Engineer: The target is TsaE, a tRNA threonylcarbamoyladenosine biosynthesis protein from unclassified Rickettsiales.

Target sequence: MNIINYYNIWIIYKKMKDEFKIYLPSLDVTKNFASKLAKISNKSLFISLRGKLGSGKTTFSRFFINSLSNKKIKVSSPTFPLVNIYEMSSVTIWHYDLYRLKKKSEVYALDFDIALNDIVLVEWPEIIESILPTNRIDIKFDEDKDSNLFMEIKILGNEEMKGYFGLNE

Starting antibody Fv, heavy chain (HC) and light chain (LC), each numbered sequentially: VH: EVKLEESGGGLVQPGGSLKLSCAASGFTLNDYTMSWVRQTPDKRLELVAATDELLKETYYPDSVKGRFTISRDRAKNTLYLQMSSLKSEDTAMYYCTRLSNQGPSGFDYWGQGTLVTVSA VL: DIVMTQSQKFMSTSVGDRVTVTCKASQNIRTFFAWYQQKPGQSPKGLIYSASNRFSGVPDRFIGSGSGTDFTLTISNVQSGDLAEYFCQQYRSNPATFGAGTKLELK

Structure prediction before any mutation:
Amino acid sequence: MNIINYYNIWIIYKKMKDEFKIYLPSLDVTKNFASKLAKISNKSLFISLRGKLGSGKTTFSRFFINSLSNKKIKVSSPTFPLVNIYEMSSVTIWHYDLYRLKKKSEVYALDFDIALNDIVLVEWPEIIESILPTNRIDIKFDEDKDSNLFMEIKILGNEEMKGYFGLNE
Amino acid sequence: EVKLEESGGGLVQPGGSLKLSCAASGFTLNDYTMSWVRQTPDKRLELVAATDELLKETYYPDSVKGRFTISRDRAKNTLYLQMSSLKSEDTAMYYCTRLSNQGPSGFDYWGQGTLVTVSA
Amino acid sequence: DIVMTQSQKFMSTSVGDRVTVTCKASQNIRTFFAWYQQKPGQSPKGLIYSASNRFSGVPDRFIGSGSGTDFTLTISNVQSGDLAEYFCQQYRSNPATFGAGTKLELK
Repeated sequence: MNIINYYNIWIIYKKMKDEFKIYLPSLDVTKNFASKLAKISNKSLFISLRGKLGSGKTTFSRFFINSLSNKKIKVSSPTFPLVNIYEMSSVTIWHYDLYRLKKKSEVYALDFDIALNDIVLVEWPEIIESILPTNRIDIKFDEDKDSNLFMEIKILGNEEMKGYFGLNE
Repeated sequence: EVKLEESGGGLVQPGGSLKLSCAASGFTLNDYTMSWVRQTPDKRLELVAATDELLKETYYPDSVKGRFTISRDRAKNTLYLQMSSLKSEDTAMYYCTRLSNQGPSGFDYWGQGTLVTVSA
Repeated sequence: DIVMTQSQKFMSTSVGDRVTVTCKASQNIRTFFAWYQQKPGQSPKGLIYSASNRFSGVPDRFIGSGSGTDFTLTISNVQSGDLAEYFCQQYRSNPATFGAGTKLELK
């Protein structure tokens, strides 16, 4: 028996062998993808989240974190503390927002090197671009010319993840 | 040239089963969201199944959930719709459709359709 | 489910005329909206996607417009081959839903 999905699946754009684009007509699509990505993750995974203020980065992070929790967690934006840490039964999730970070080196005071052993979600990663791990997922929230919101997903390194999405067929 | 050709329709009694086929050519079926859309005798159009290999997703509306199963055969580049527990309201022309993958769009290709008649 | 309403079931026109077909969504669907043409005895064919973009091969006399809840298809310089049934569709939310159709006929 096939599992019946309750969300939109018809707005998908496959661009290249290591990247694809998902249009977001509603938050249900964001939730479904974030949850799917979280459930196929291991003890460590690095996700960068790019896009304009209010584009969906924190909303994505909220869906991702809650899909791995046994109970509903209030996921606040880490804009002011710069990082919030979520300890689950078998994984730890580090949720960074680096919008207010002044220097790249300050990220180490937020235990960035330790976080790389766990699941990391980084909003506004641009200031630390040069130290992002080569094995990671980049998600960019953007709009096309008709103001249709989408996520552009690039999978860097992680061949098992590419295989799951059929990108290395 | 993109082409979708449906087959397998026919006359069936209520409670019966049919399996519809849609042979795709000119594109790789697994690169697209594929769907079945039916048109009832009053000309109304209804999505009855959709599937996407990239996301491993399948969708059915409540009217057919549990009775219809969409599937693919990669080697034959063919889409299927297994229909069971058929009812008179399932009488329709069944179209195989492809969703464009060039942005947020509707169904860019439709087959010729195959007629399913459910009658006692 | 999002209900798509085409209030005119039939519309009469003449070759060379300009005609406007309307469709209303029961809730905001932004531009996740399409128009399809179905000629007698044929399957539907895509005309317009994203409310205003023509599918490949569609003549520029077919003009889609609208966003939110109110949508129109304008056909300028109607040809005899344009005498068909026109269906609107939303694809913002599952299930995708269609209007009941508007049949364009000769006067």

Analyst: Every structure and binding outcome here comes from computation, not from measurement.

Engineer: What happens with Y to N at position 91, in LC CDR3?

Analyst: Predicted binding stays about level, so the starting design remains the reference. LC Y91 lies against target W10 and I11, with a backbone hydrogen bond to W10. Asparagine still touches W10, but loses I11 and bonds to target N8 instead.

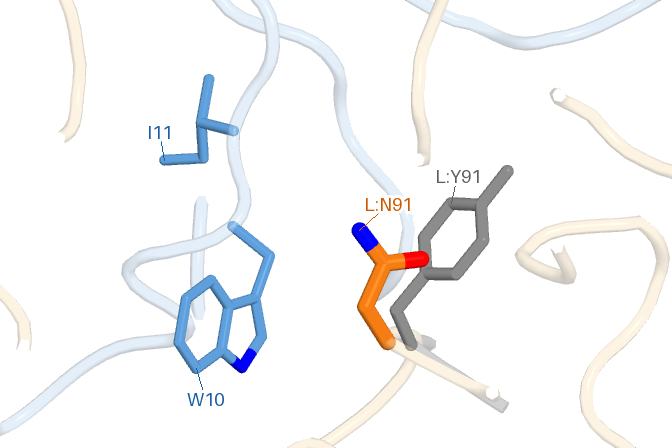
The swap Y to N at LC position 91 beside target W10 and I11, with the old side chain gray, the new one orange and target residues blue. Each close-up shows one of several predicted models, with close polar atoms joined by dashes; only those that persist from model to model count as bonds in the text.

Engineer: And D to Y at position 52, in HC CDR2?

Analyst: That is predicted to weaken binding. HC D52 rests against target I9. The tyrosine variant has no reliable modelled placement, so crowding by the ring is only a guess.

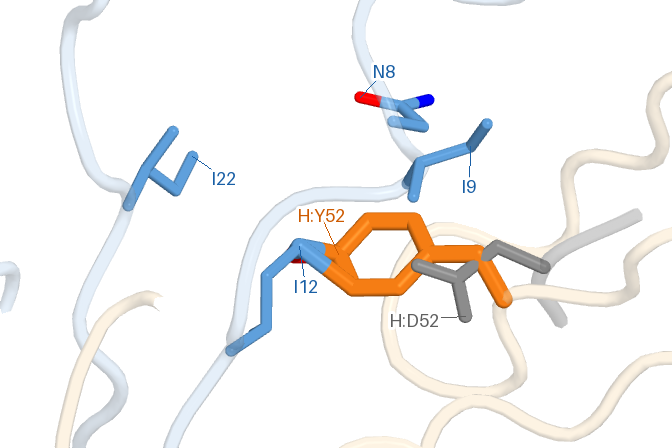
D to Y at HC position 52, near target I9 and I12.

Engineer: How about R to K at position 92, in LC CDR3?

Analyst: Binding is predicted to change little. LC R92 hydrogen-bonds with target N8 and P25 and leans on P25. Lysine keeps only the leaning contact, suggesting those bonds contribute little.

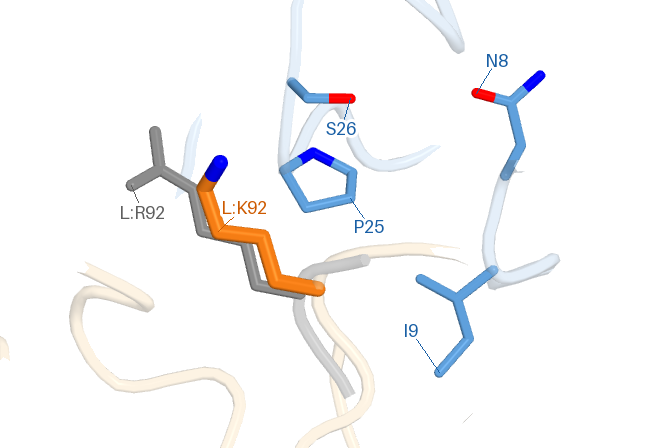
R to K at LC position 92, near target N8 and P25.

Engineer: What about F to Q at position 32, in LC CDR1?

Analyst: It is predicted to weaken binding sharply. LC F32 sits against target I11, P25 and N148. The variant's placement is uncertain, but a flexible amide probably covers this largely nonpolar patch poorly.

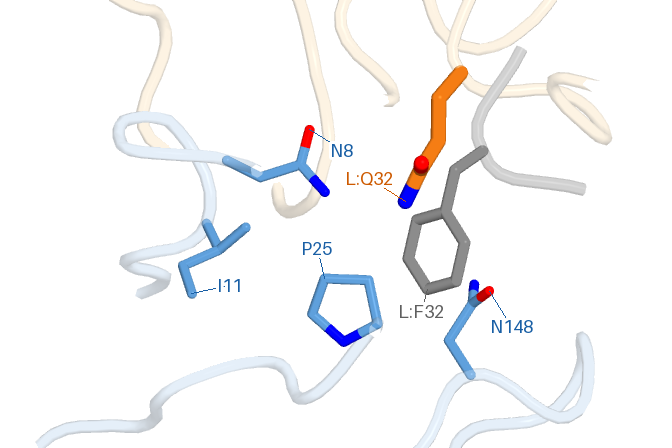
F to Q at LC position 32, near target I11, P25 and N148.

Engineer: What does D to L at position 52 of the HC do?

Analyst: This swap is predicted to strengthen binding, and it joins the reference. Where aspartate met target I9, leucine meets I12. Nearby, HC L54 gains target L167 and HC L55 gains F20. Given the tyrosine result, I infer that this greasy spot suits a medium aliphatic side chain better than a charge or a large ring.

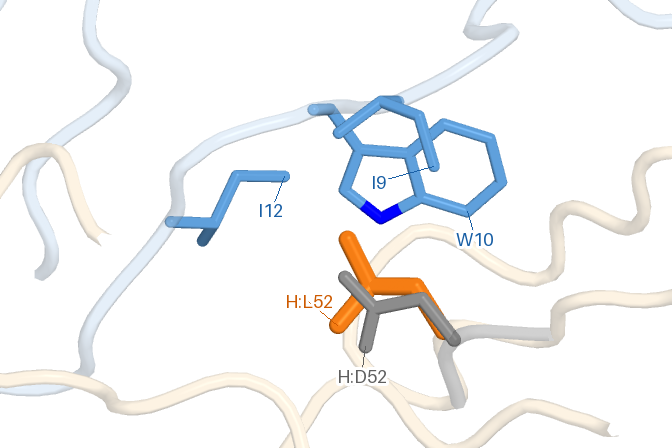
D to L at HC position 52, beside target I9, W10 and I12.

Engineer: From there, L to G at position 54, also in HC CDR2?

Analyst: That step is predicted to weaken binding greatly. HC L54 nestles among target F20, F165 and L167. The variant cannot be placed with confidence, but glycine has no side chain to fill that hydrophobic space.

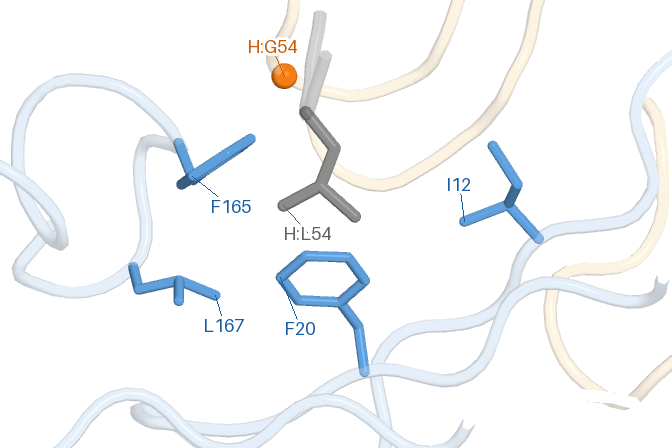
L to G at HC position 54, with the variant overlaid on the earlier pose near target F20, F165 and L167.

Engineer: And R to F at position 30, in LC CDR1?

Analyst: Predicted binding is much the same, and the reference stands. Arginine only grazes target N148 and L149, and phenylalanine only grazes P25, so the position seems peripheral.

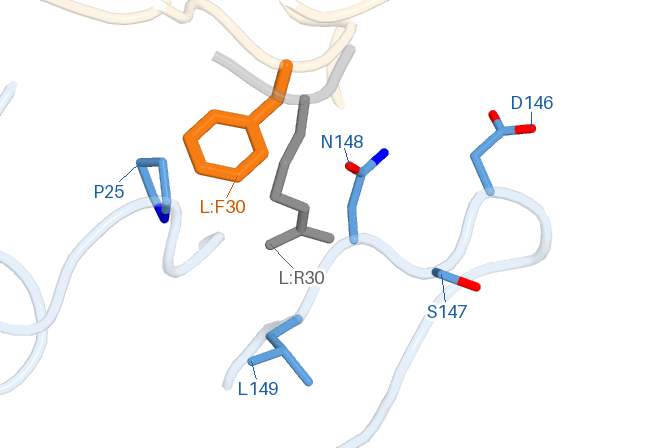
R to F at LC position 30, near target P25, N148 and L149.

Engineer: What comes of S to G at position 105, in HC CDR3?

Analyst: It is predicted to strengthen binding and is carried forward. Serine has no lasting contact with the target, whereas glycine forms a backbone hydrogen bond to target Y13. Removing the side chain may let the loop bend or approach closely enough to make that bond.

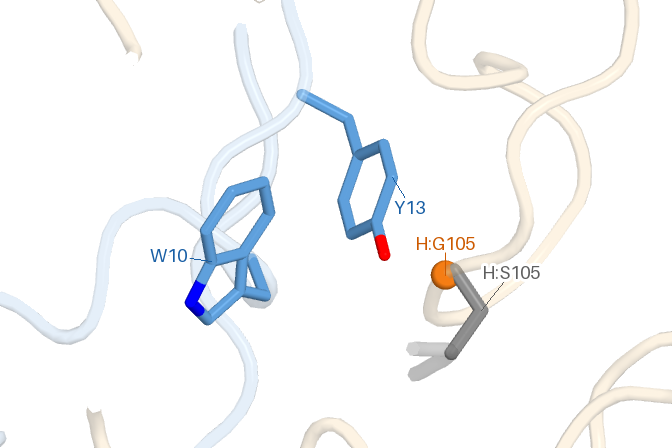
S to G at HC position 105, beside target W10 and Y13.

Engineer: On that reference, L to N at position 54 of the HC?

Analyst: The swap is predicted to weaken binding. Leucine now contacts target I12, K14, F20, F165 and L167. Asparagine instead hydrogen-bonds to target Y13 and the F165 backbone, while the pose shifts and HC L55 and G103 lose backbone bonds. The new polar contacts apparently cannot replace hydrophobic burial.

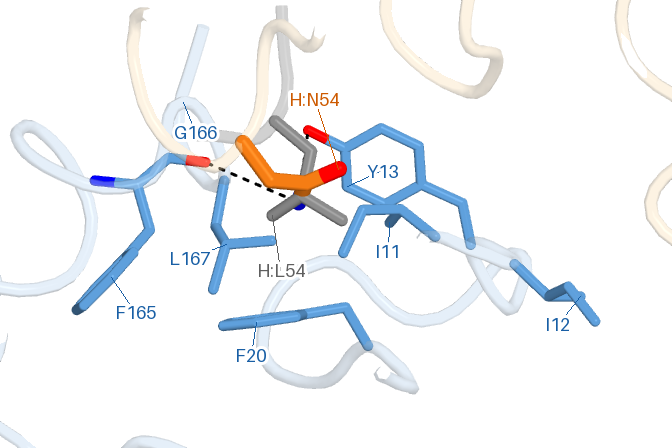
L to N at HC position 54, near target Y13, F20, F165 and L167.

Engineer: How does Y to R at position 59, in HC CDR2, fare?

Analyst: It is predicted to weaken binding. Tyrosine has no consistent target contact in the reference, while arginine hydrogen-bonds to target N5 and lies along N5 and N8. Those added contacts do not explain the decline.

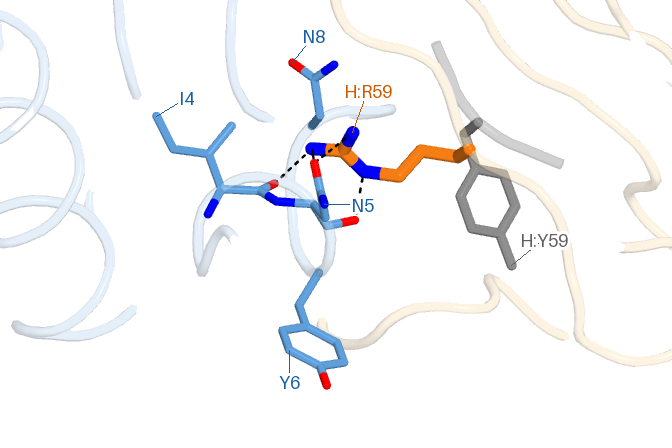
Y to R at HC position 59, near target N5 and N8.

Engineer: And D to V at position 31, in HC CDR1?

Analyst: This one is predicted to weaken binding severely. HC D31 forms a salt bridge with target K14, whereas valine merely brushes target I11. The pose moves, and contacts with target I9, W10 and I12 are lost. The charge pair probably helps hold the antibody in register.

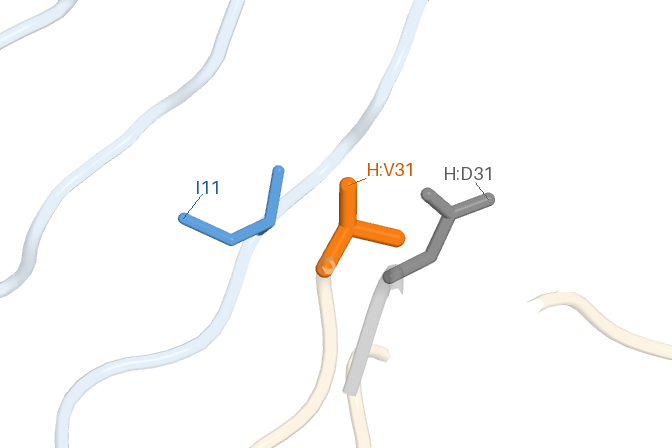
D to V at HC position 31, with the old binder overlaid on the new pose near target I11.

Engineer: What about F to N at position 32 of the LC?

Analyst: That is predicted to weaken binding. The ring covers target I11 and P25, but asparagine finds no stable partner. The pose shifts, breaking the salt bridge from HC D31 to target K14. As with glutamine, an amide seems a poor substitute for a broad nonpolar face.

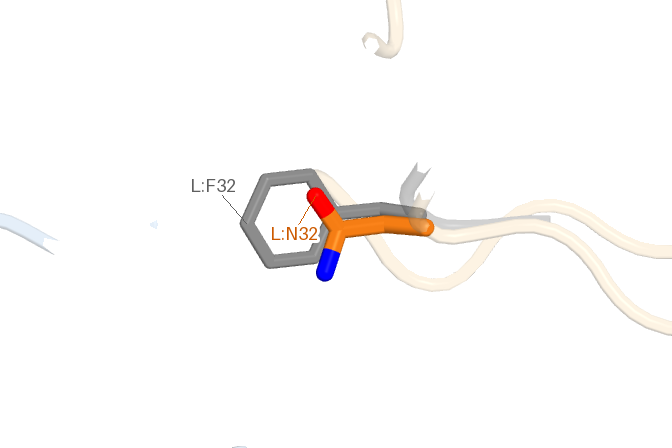
F to N at LC position 32, with the old binder overlaid on the new pose and no target residue close enough to draw.

Engineer: And L to P at position 54 of the HC?

Analyst: Proline is predicted to weaken binding. It keeps target I12 and F20 but gives up K14, F165 and L167. Together with glycine and asparagine, this suggests the site needs both leucine's reach and its nonpolar character.

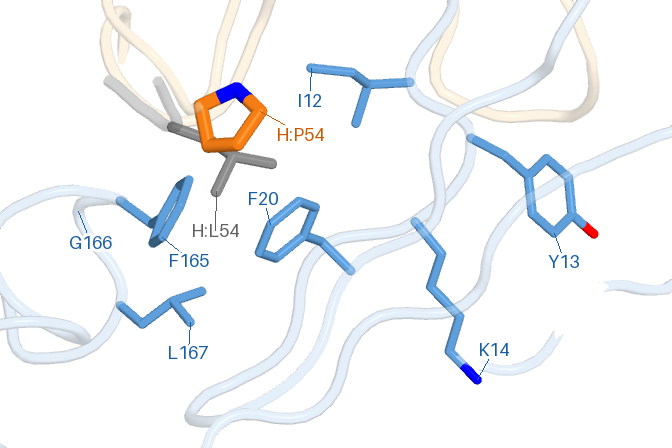
L to P at HC position 54, near target I12, F20, F165 and L167.

Engineer: What happens with Y to F at position 91 of the LC?

Analyst: It is predicted to strengthen binding markedly, and this becomes the reference. Both rings rest on target W10, and elsewhere HC E57 gains target I12. Shedding the hydroxyl may ease burial of the ring, but the contacts do not account for so large a gain.

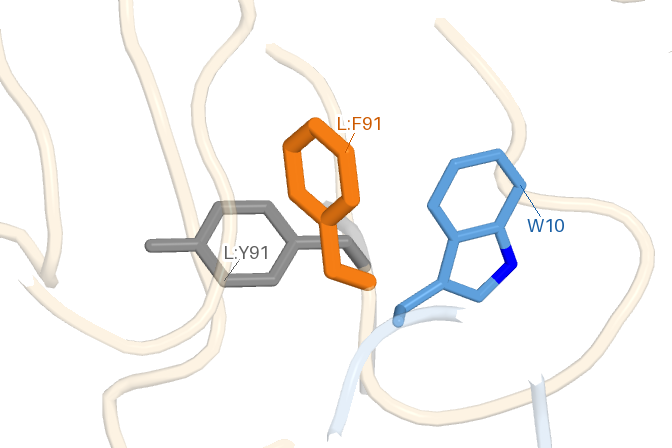
Y to F at LC position 91, beside target W10.

Engineer: From that design, E to L at position 57, in HC CDR2?

Analyst: The prediction is essentially unchanged binding, so glutamate stays. It lies along target Y7, I9 and I12, and leucine retains Y7 and I9. The charge appears dispensable, yet extra hydrophobicity brings no benefit.

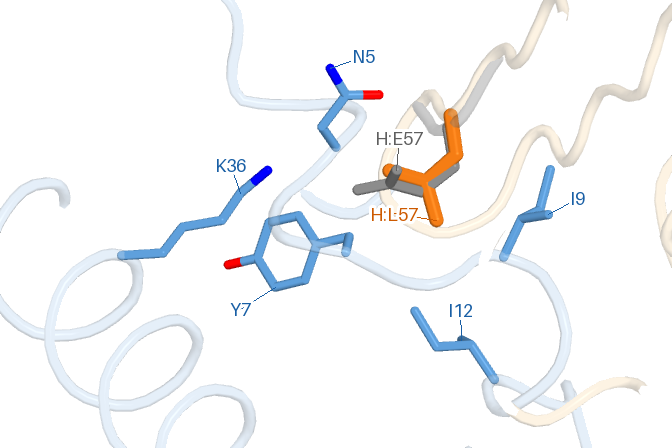
E to L at HC position 57, near target Y7, I9 and I12.

Engineer: And R to Y at position 92 of the LC?

Analyst: Predicted binding holds steady, and arginine stays. Both residues touch target P25 and bond to target N8 through their own backbone. With lysine also tolerated, side-chain identity seems to matter little.

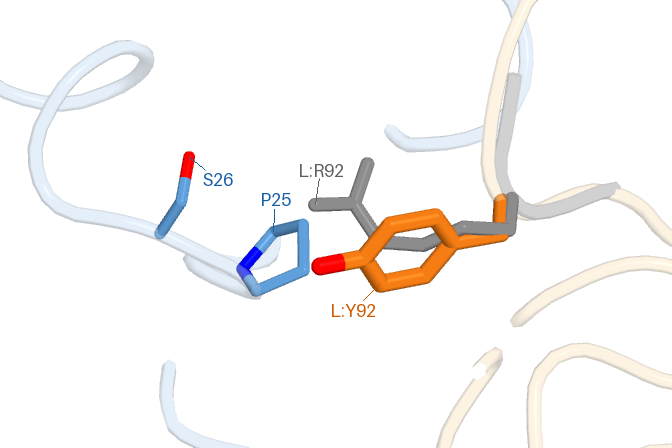
R to Y at LC position 92, near target P25 and S26.

Engineer: Which design comes out best overall?

Analyst: The one carrying D to L at HC position 52, S to G at HC position 105 and Y to F at LC position 91. It is predicted to bind far more strongly than the start, with a confidently modelled interface.

Its sequence is: VH: EVKLEESGGGLVQPGGSLKLSCAASGFTLNDYTMSWVRQTPDKRLELVAATLELLKETYYPDSVKGRFTISRDRAKNTLYLQMSSLKSEDTAMYYCTRLSNQGPGGFDYWGQGTLVTVSA VL: DIVMTQSQKFMSTSVGDRVTVTCKASQNIRTFFAWYQQKPGQSPKGLIYSASNRFSGVPDRFIGSGSGTDFTLTISNVQSGDLAEYFCQQFRSNPATFGAGTKLELK

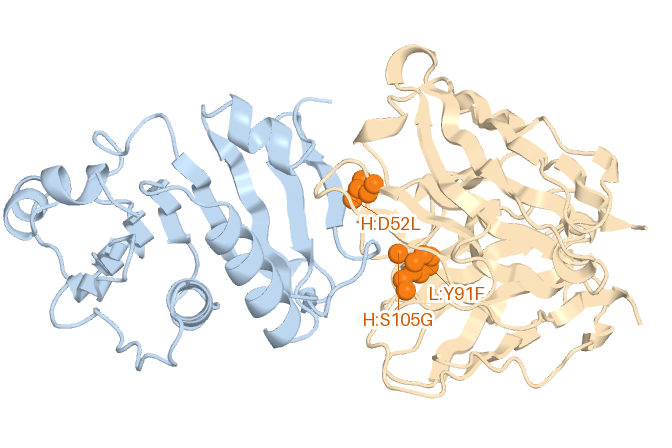
The whole final complex, with the target pale blue, the binder pale orange and side chains that differ from the start as orange spheres.

Engineer: So what does this target want from a binder?

Analyst: The predictions favor nonpolar cover in the right places. Leucines at HC 52 and 54, alongside HC L55, meet the patch formed by target I9, I12, F20, F165 and L167. Phenylalanine at LC 91 helps surround target W10, and phenylalanine at LC 32 covers target I11, Y23 and P25. They also favor aspartate at HC 31 opposite target K14, and glycine at HC 105 for a backbone bond to target Y13.

LC 30, LC 92 and HC 57 tolerate the swaps tried. The predictions argue against shorter or polar side chains at HC 54, amides at LC 32, tyrosine at HC 52, arginine at HC 59, and giving up the salt bridge to target K14.